A binder for this site on a NUDIX domain-containing protein from Pseudomonadota faces a mixed chemical problem. It must cover an aromatic ring and nearby aliphatic groups while accommodating the acidic and basic side chains around them, which are costly to strip of water. The starting design is a 72-residue minibinder that brings two helices to this surface. Nothing here is measured at the bench: every structure and every change in binding comes from computational prediction.

Target sequence: MPIPAFLAAIRQKIGHELVLVPTVVVLVRAPDGRILIVHDLDADTWTLPGGIIEPGETPADAAVREVWEEAGILVKLNRIAGIVGGPGCETSYRNGDKIAWVATVFDATAEDVRTTADGHEIKDAKFVSTGELASIPMRADAKRFLSMAQEPAVGARFEPASWRPPHQPT

Starting binder: MDESAREILAEVRRLYRRAKRRLPDKSEDERRRIRAALLAFFRAWWDHGPRSPETREALRDFRRAVRRFLRR

A model of the two together, with the target as the first chain:
């Protein structure tokens, strides 16, 4: 599976070591409320469209590009639904490469629902109803992203801080 | 979306997929230029519509960028 060329260059120097990378995930809705899902060939599972942000690319541009590349769908981004990172936000690839990721999650709409999977990284792409989604095995991190679509957006969601400064010794 | 708009997107999709296969063989500047041309087309499409003068210009620019990108 091809990785972004900039990361391939880094991999030549560091091998399979863990790298922290910025990513995007896109919650794409059809006009009828169905949600776009993609089948990732490497992980052999359903997930939401998304990927690594390239150098010189804004997160919004990366989001639009990734949905286009993976599903052939042109989207309009509406807002940032949230940001996700930290514990459990890692991906191990079949070749042994490891990334830790911080994902910007976008809400988006599509006008056309005719998908075209890329056939290289993505096995299949389709719009599914929320009822159908309940019976589809999804990658575990996809459930976290999907939960951000359940409430009207007032602002971007994030996990609250749990760190506290150490108190002064008595 | 009408059929002529879908045909434009199908062309853009085909051209970009050809370019994407060559990305590992290209410099970072070449990769940035082809992605920028694609995104400029998307911005024109959303801001002005699929058949606007702005979108037509962006499509011509994208076609040119792909041709240069594939030549090497």
């Amino acid at each position: 599976m091809p990785i972004p060329a900039f990361l391939a260059a880094i991999r030549q120097k560091i091998g399979h070591e863990l790298v922290l990378v910025p990513t995007v995930v896109v919650l794409v809705r059809a006009p009828d409320g169905r949600i776009l899902i993609v089948h990732d060939l490497d992980a052999d599972t359903w997930t939401l469209p998304g990927g690594i942000i390239e150098p010189g690319e804004t997160p919004a541009d990366a989001a639009v590009r990734e949905v286009w590349e993976e599903a052939g769908i042109l989207v309009k981004l509406n807002r940032i639904a949230g940001i996700v990172g930290g514990p459990g936000c890692e991906t191990s690839y079949r070749n042994g490469d490891k990334i830790a990721w911080v994902a910007t999650v976008f809400d988006a709409t599509a006008e056309d629902v005719r998908t075209t999977a890329d056939g290289h990284e993505i096995k299949d792409a389709k719009f599914v109803s929320t009822g159908e989604l309940a019976s589809i095995p999804m990658r575990a991190d996809a459930k976290r992203f999907l939960s951000m679509a359940q409430e009207p957006a007032v602002g971007a969601r994030f996990e609250p801080a749990s760190w506290r400064p150490p108190h002064q010794p008595t | 979306m009408d059929e002529s708009a879908r045909e434009i997107l199908a062309e853009v999709r085909r051209l970009y997929r050809r370019a994407k296969r060559r990305l590992p063989d290209k410099s970072e500047d070449e990769r940035r230029r082809i992605r920028a041309a694609l995104l400029a087309f998307f911005r024109a499409w959303w801001d002005h519509g699929p058949r606007s003068p702005e979108t037509r210009e962006a499509l011509r620019d994208f076609r040119r960028a792909v041709r240069r990108f594939l030549r090497r």

Each mutant is built on, and compared with, the best design so far, called the template. All swaps are in the binder.

## Mutant 1: L23K/L38R/L39Y

On the binder's second helix, Leu38 grazes target Trp68 and Leu39 rests on target Asp61. Leu23, on the first helix, has no lasting contact. The mutant ranks worse, and the template stays.

The pose shifts, with Arg38 and Tyr39 both engaging target Glu57, while Lys23 finds no partner. Arg38 also lies against target Arg65, so repulsion may offset its new salt bridge.

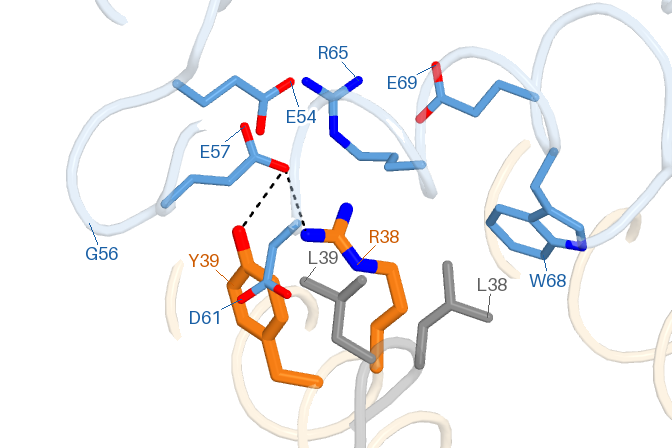
L38R and L39Y near target Glu57, Asp61, Arg65 and Trp68, with old side chains gray, new ones orange and target residues blue. Each close-up shows one of several predicted models, with close polar atoms joined by dashes; a bond that most other predictions lack is treated as absent in the text.

## Mutant 2: R13I/P24S/R31W/W46R

Binder Arg13 packs against target Trp68, Gly72 and Thr116, and Arg31 against target Ala5. Trp46 covers target Leu74, Val75 and Lys76, while Pro24 has no regular partner. The set is predicted to be tolerated but brings no gain and is not kept.

Ile13 lies on target Trp68 and Glu69, and Trp31 adds a hydrogen bond to target Glu54. Ser24 and Arg46 make no steady contact. Either the original side chains are dispensable here, or gains and losses cancel.

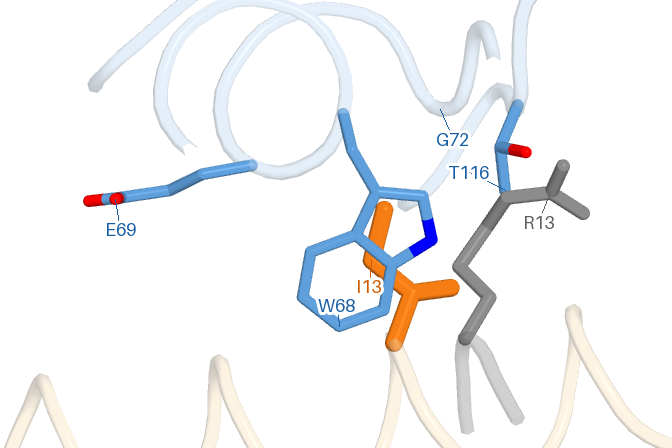
R13I with target Trp68, Glu69, Gly72 and Thr116.

## Mutant 3: L9E/R17L/R21W

All three swaps fall on the first helix, where Leu9 sits on target Trp68 and Leu74. Arg17 brushes target Thr116 and Ala117, and Arg21 brushes target His120. Predicted binding is essentially unchanged, so the template stands.

Glu9 preserves the packing and hydrogen-bonds to Trp68, which may repay the cost of placing a charge there. Leu17 meets target Asp118, and Trp21 settles on His120.

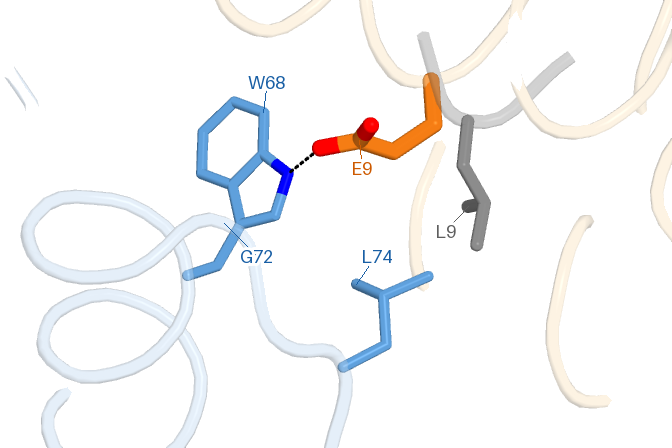
L9E with target Trp68, Gly72 and Leu74.

## Mutant 4: R6I/R32A/L39F/F42L

Binder Arg6 forms a salt bridge with target Asp112, and Arg32 just reaches target Pro55. Leu39 lies on target Asp61, and Phe42 spans target Val64, Trp68 and Leu74. The combination is predicted to be severely damaging and is dropped.

No reliable pose emerges. Losing an ion pair while reshaping the hydrophobic face may be too much at once, but no single swap can be blamed.

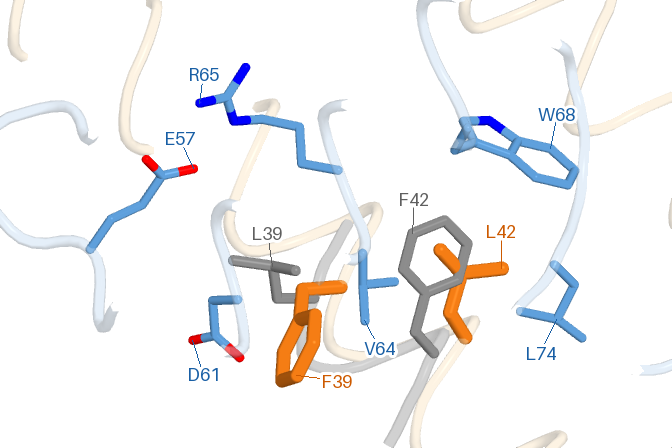
F42L and L39F with target Asp61, Val64, Trp68 and Leu74.

## Mutant 5: A10L/V12A/P24L

On the first helix, Val12 packs against target Trp68, whereas Ala10 and Pro24 have no steady hold on the target. Predicted binding is much stronger, and this mutant becomes the template.

Leu10 reaches lightly toward target Gly72 and Thr116, and Leu24 packs on target Ala5 and Ala8. Ala12 only skims Trp68, while the backbone of binder Leu9 gains a hydrogen bond to that residue. Binder Arg6 trades target Asp112 for Thr116. Added nonpolar contact and more room beside the indole plausibly seat the helix better, though the contributions cannot be separated.

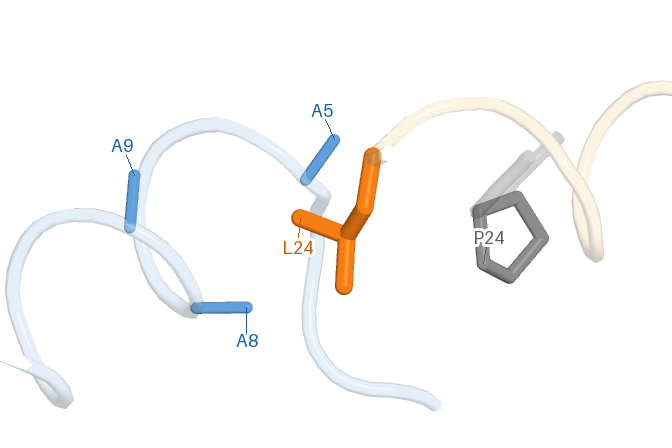
P24L with target Ala5, Ala8 and Ala9.

## Mutant 6: L10A/A12V/L24P/D47E

This mutant reverses the previous swaps, at positions touching target Gly72, Thr116, Trp68, Ala5 and Ala8. It also lengthens binder Asp47, which has no stable contact. It ranks far worse and is discarded.

Val12 returns to Trp68, Ala10 and Pro24 disengage, and the new hydrogen bonds from binder Arg6 and Leu9 vanish. Since Glu47 also lacks a partner, the reversal is the likely cause.

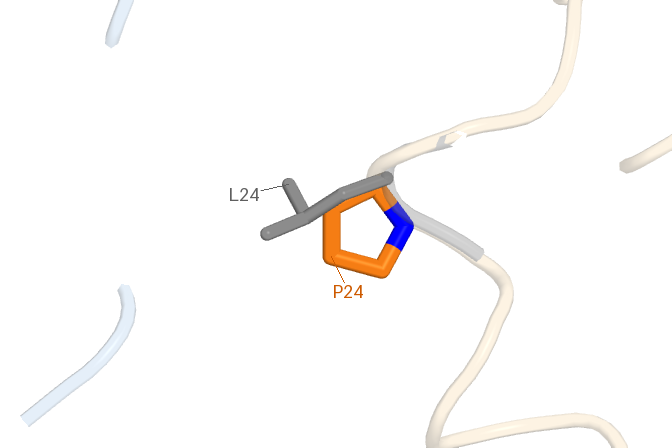
L24P, with the old binder laid onto the new pose and no target residue near enough to draw.

## Mutant 7: L10A/R17H/R31S/R35Q

Binder Leu10 grazes target Gly72 and Thr116, Arg17 contacts target Asp118 and His120, and Arg31 brushes target Ala5. Arg35 pairs with target Glu54 and bonds to the backbone of Pro55. Together the swaps are predicted to impair binding, and none is retained.

Ala10 loses touch, His17 moves onto target Glu69 and Asp118, and Ser31 makes only glancing contact. Gln35 hydrogen-bonds to Glu54 but cannot form an ion pair. Both the shorter residue 10 and the neutral residue 35 are plausible costs.

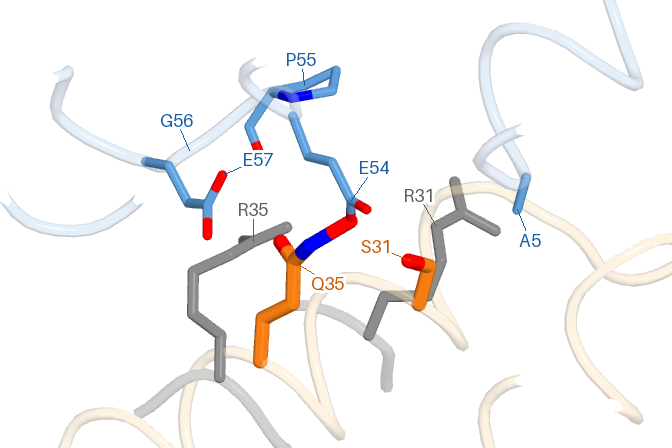
R35Q and R31S with target Ala5, Glu54, Pro55 and Glu57.

## Mutant 8: L23A/D25E/F42L/W46L

Binder Phe42 and Trp46 cover the target's hydrophobic patch, the former on Val64, Trp68 and Leu74, the latter on Leu74, Val75 and Lys76. Leu23 skims target Ala5, and Asp25 has no regular contact. The set is predicted to improve binding and becomes the template.

Leu42 now lies on target Arg65 and Trp68, Leu46 takes over Val64 and Leu74, and binder Leu38 gains packing on Arg65. Ala23 and Glu25 change little at the interface, so closer nesting of the smaller leucines is a reasonable inference. F42L, also present in mutant 4, is evidently acceptable in this setting.

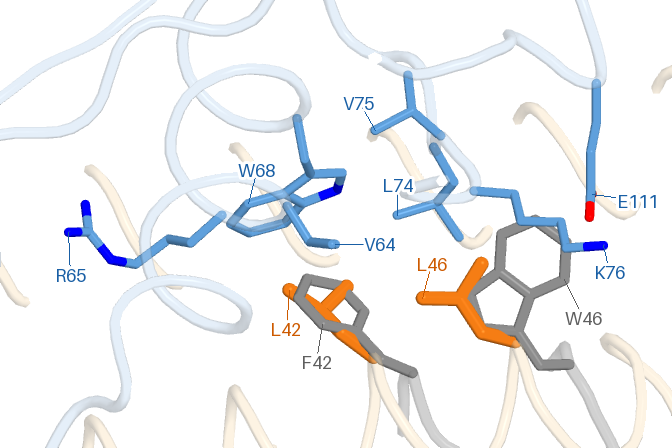
W46L and F42L with target Val64, Arg65, Trp68 and Leu74.

## Mutant 9: E3D

Near the binder's N-terminus, Glu3 forms a salt bridge with target Arg114. Shortening it is predicted to be neutral, and the template keeps its glutamate.

Asp3 makes the same bridge, probably because the flexible arginine can adjust to either length.

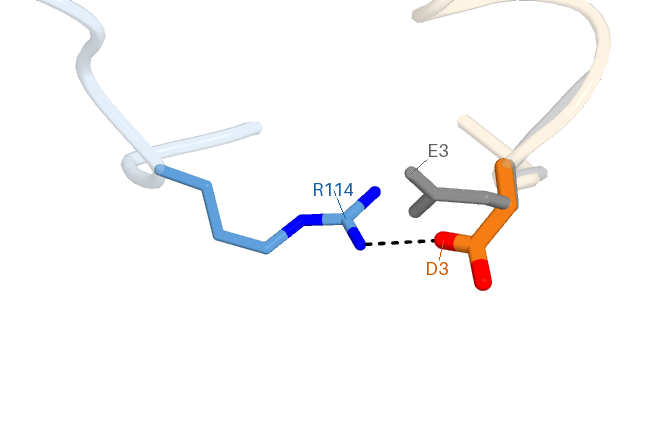
E3D with target Arg114.

## Mutant 10: L39A

Leu39, on the second helix, presses against target Asp61. The swap is predicted to be advantageous and is carried forward as the new template.

Ala39 only brushes Asp61, and binder Leu42 gains contact with target Val64. A carboxylate is a poor partner for a bulky nonpolar group, so trimming the side chain may leave it better hydrated and let the helix settle. As this is the only swap, it earns the credit.

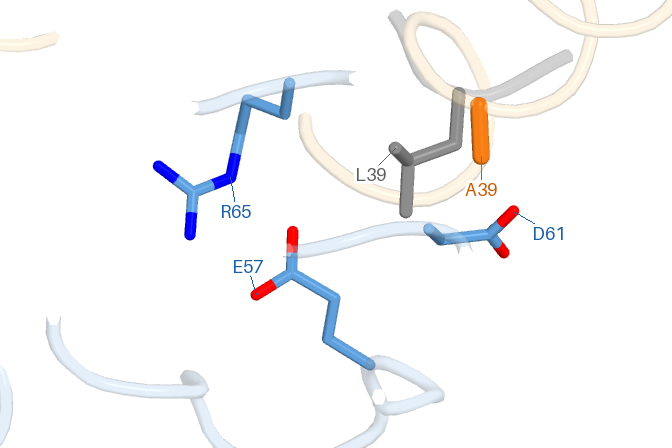
L39A with target Glu57, Asp61 and Arg65.

## Mutant 11: L38F

Binder Leu38 packs against target Arg65 and Trp68. With phenylalanine in its place, predicted binding is much weaker, and leucine stays.

Phe38 touches the same residues, but binder Leu42 loses target Val64 and Trp68, and Leu10 loses target Thr116. The larger, rigid ring appears to act as a wedge, holding other side chains off the surface.

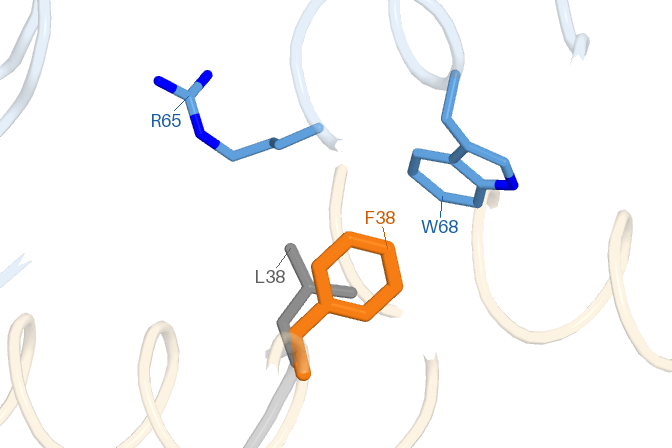
L38F with target Arg65 and Trp68.

## Mutant 12: E28P

Glu28, early in the second helix, rests on target Pro55. The proline mutant ranks far worse and is set aside.

Pro28 makes no lasting contact, and the effects reach the first helix, where Leu10 leaves target Thr116 and Arg13 leaves target Ala117 and Asp118. Proline lacks an amide hydrogen and restricts the backbone, so it may alter how the helices are presented.

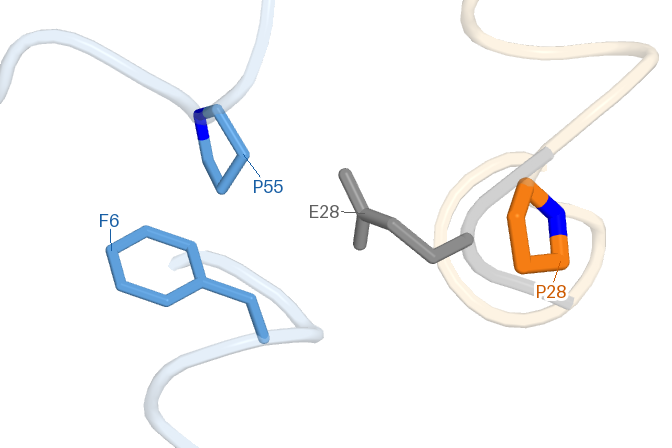
E28P with target Phe6 and Pro55.

## Mutant 13: L10W/L38D/R43K

Binder Leu10 now packs on target Gly72 and Thr116, Leu38 lies on target Arg65 and Trp68, and Arg43 pairs with target Asp61. These swaps are predicted to impair binding severely, leaving the template in place.

The complex has no dependable pose. Tryptophan may be too large at position 10, and aspartate puts a charge where leucine covered the indole. Lysine conserves the charge at 43, but its effect is not isolated.

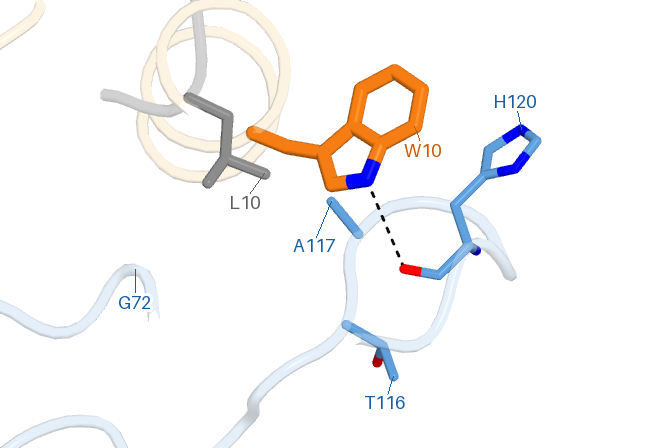
L10W with target Gly72, Thr116, Ala117 and His120.

## Mutant 14: R17Q

In the template, binder Arg17 only grazes target Asp118. The mutant ranks about the same and is not adopted.

Gln17 makes equally light contact, suggesting that a positive charge contributes little at this edge.

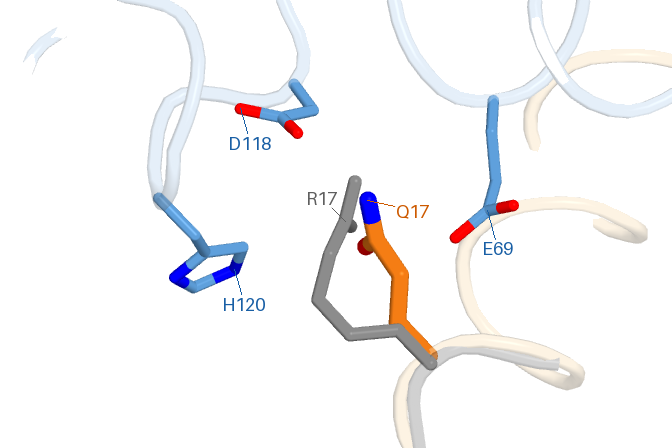
R17Q with target Glu69, Asp118 and His120.

## Mutant 15: L10D/K20E/R31N

Binder Leu10 lies on target Gly72 and Thr116, Lys20 forms a salt bridge with target Glu69, and Arg31 packs on target Ala5. Predicted binding falls sharply, and the template is unchanged.

In a shifted pose, Asp10 pairs with target Arg114 but sits close to target Asp112, and binder Glu3 loses its own bridge to Arg114. Glu20 hardly touches Glu69, and Asn31 disengages. Adding acids to a helix that faces target carboxylates probably costs more than the new ion pair returns.

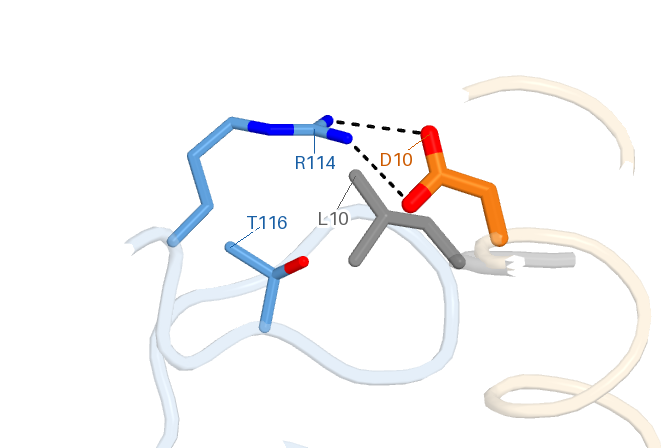
L10D with target Arg114 and Thr116, the old binder laid onto the new pose.

## Mutant 16: L9H/L10S/R32D/L46M

Binder Leu9 contacts target Trp68 and Leu74, and Leu10 contacts target Gly72 and Thr116. Arg32 rests on target Pro55, and Leu46 on target Val64 and Leu74. The set is predicted to be highly damaging and goes no further.

His9 hydrogen-bonds to Trp68 and the Gly72 backbone, but Ser10 loses contact and Asp32 only skims the Pro55 loop. Met46 leaves Val64 for target Val75 and Lys76. Because glutamate was tolerated at position 9 in mutant 3, lost packing elsewhere, notably at 10, is a likelier explanation than polarity at 9.

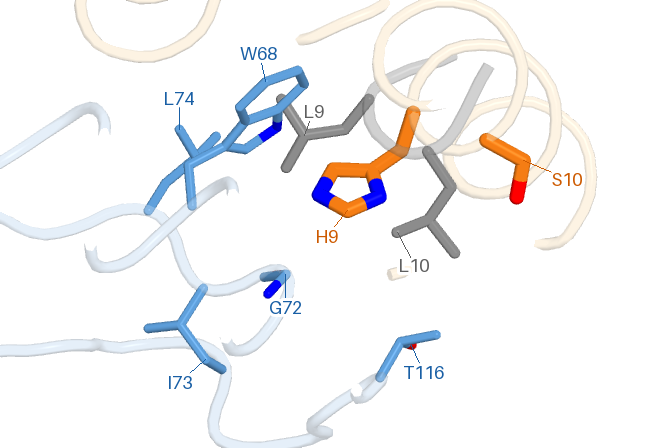
L9H and L10S with target Trp68, Gly72, Leu74 and Thr116.

## Mutant 17: L24P/A39F/L42F

Binder Leu24 lightly touches the target's first helix from Ala5 to Gln12, Ala39 brushes target Asp61, and Leu42 packs on target Val64 and Trp68. Predicted binding is weaker, so the template remains.

Pro24 packs on Ala5, Phe39 covers Asp61, and Phe42 spreads onto target Arg65 and Leu74. Meanwhile binder Arg43 loses its bridge to Asp61, and Leu46 loses Val64 and Leu74. The rings seem to gain contact at their neighbors' expense, although the proline may contribute.

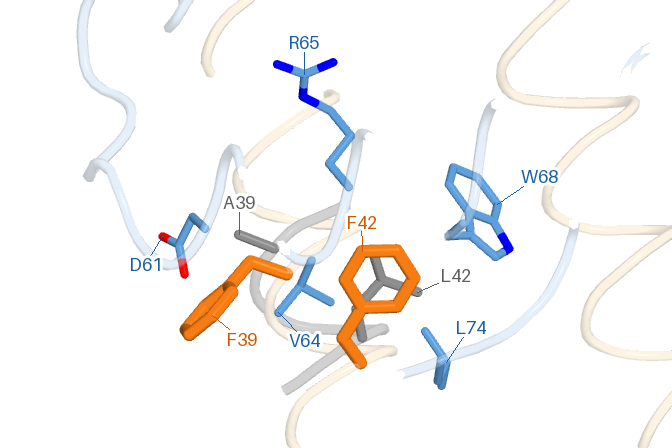
L42F and A39F with target Asp61, Val64, Arg65, Trp68 and Leu74.

## What the target asks of a binder

The best design overall is mutant 10, which carries A10L/V12A/L23A/P24L/D25E/L39A/F42L/W46L. It ranks far better than the start, and its interface is modelled with confidence.

Final binder: MDESAREILLEARRLYRRAKRRALEKSEDERRRIRAALAAFLRAWLDHGPRSPETREALRDFRRAVRRFLRR

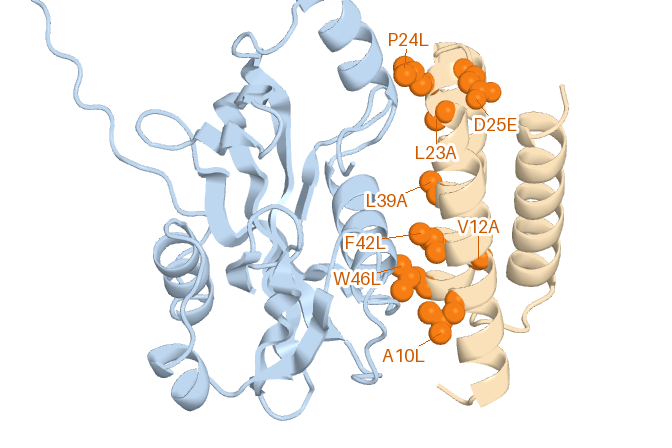
The whole final complex, with the target pale blue, the binder pale orange and side chains that differ from the start as orange spheres.

The predictions favor medium-sized aliphatic side chains over target Val64, Trp68 and Leu74, supplied by binder leucines 9, 38, 42 and 46, with Trp45 also on Leu74. They favor leucine at 10, against target Gly72 and Thr116: every mutant replacing it ranks worse, though always with other swaps present. Leu24 and Ala12 arrive with it and share the credit. The clearest single gain is alanine at 39, opposite target Asp61.

Around this core, the favored design pairs binder Glu3 with target Arg114, Lys20 with Glu69, Arg35 with Glu54 and Arg43 with Asp61. Binder Arg6 and Arg13 hydrogen-bond to the target loop around Thr116, and Tyr16 packs on target Arg65, Trp68 and Glu69. Position 3 accepts either acid, and position 17 needs no charge.

The predictions argue most directly against phenylalanine at 38, proline at 28 and bulk at 39. Combined swaps also caution against charge at 10 or 38 and acid at 20. On this surface, a side chain that adds contacts of its own can still be a poor choice if it displaces its neighbors.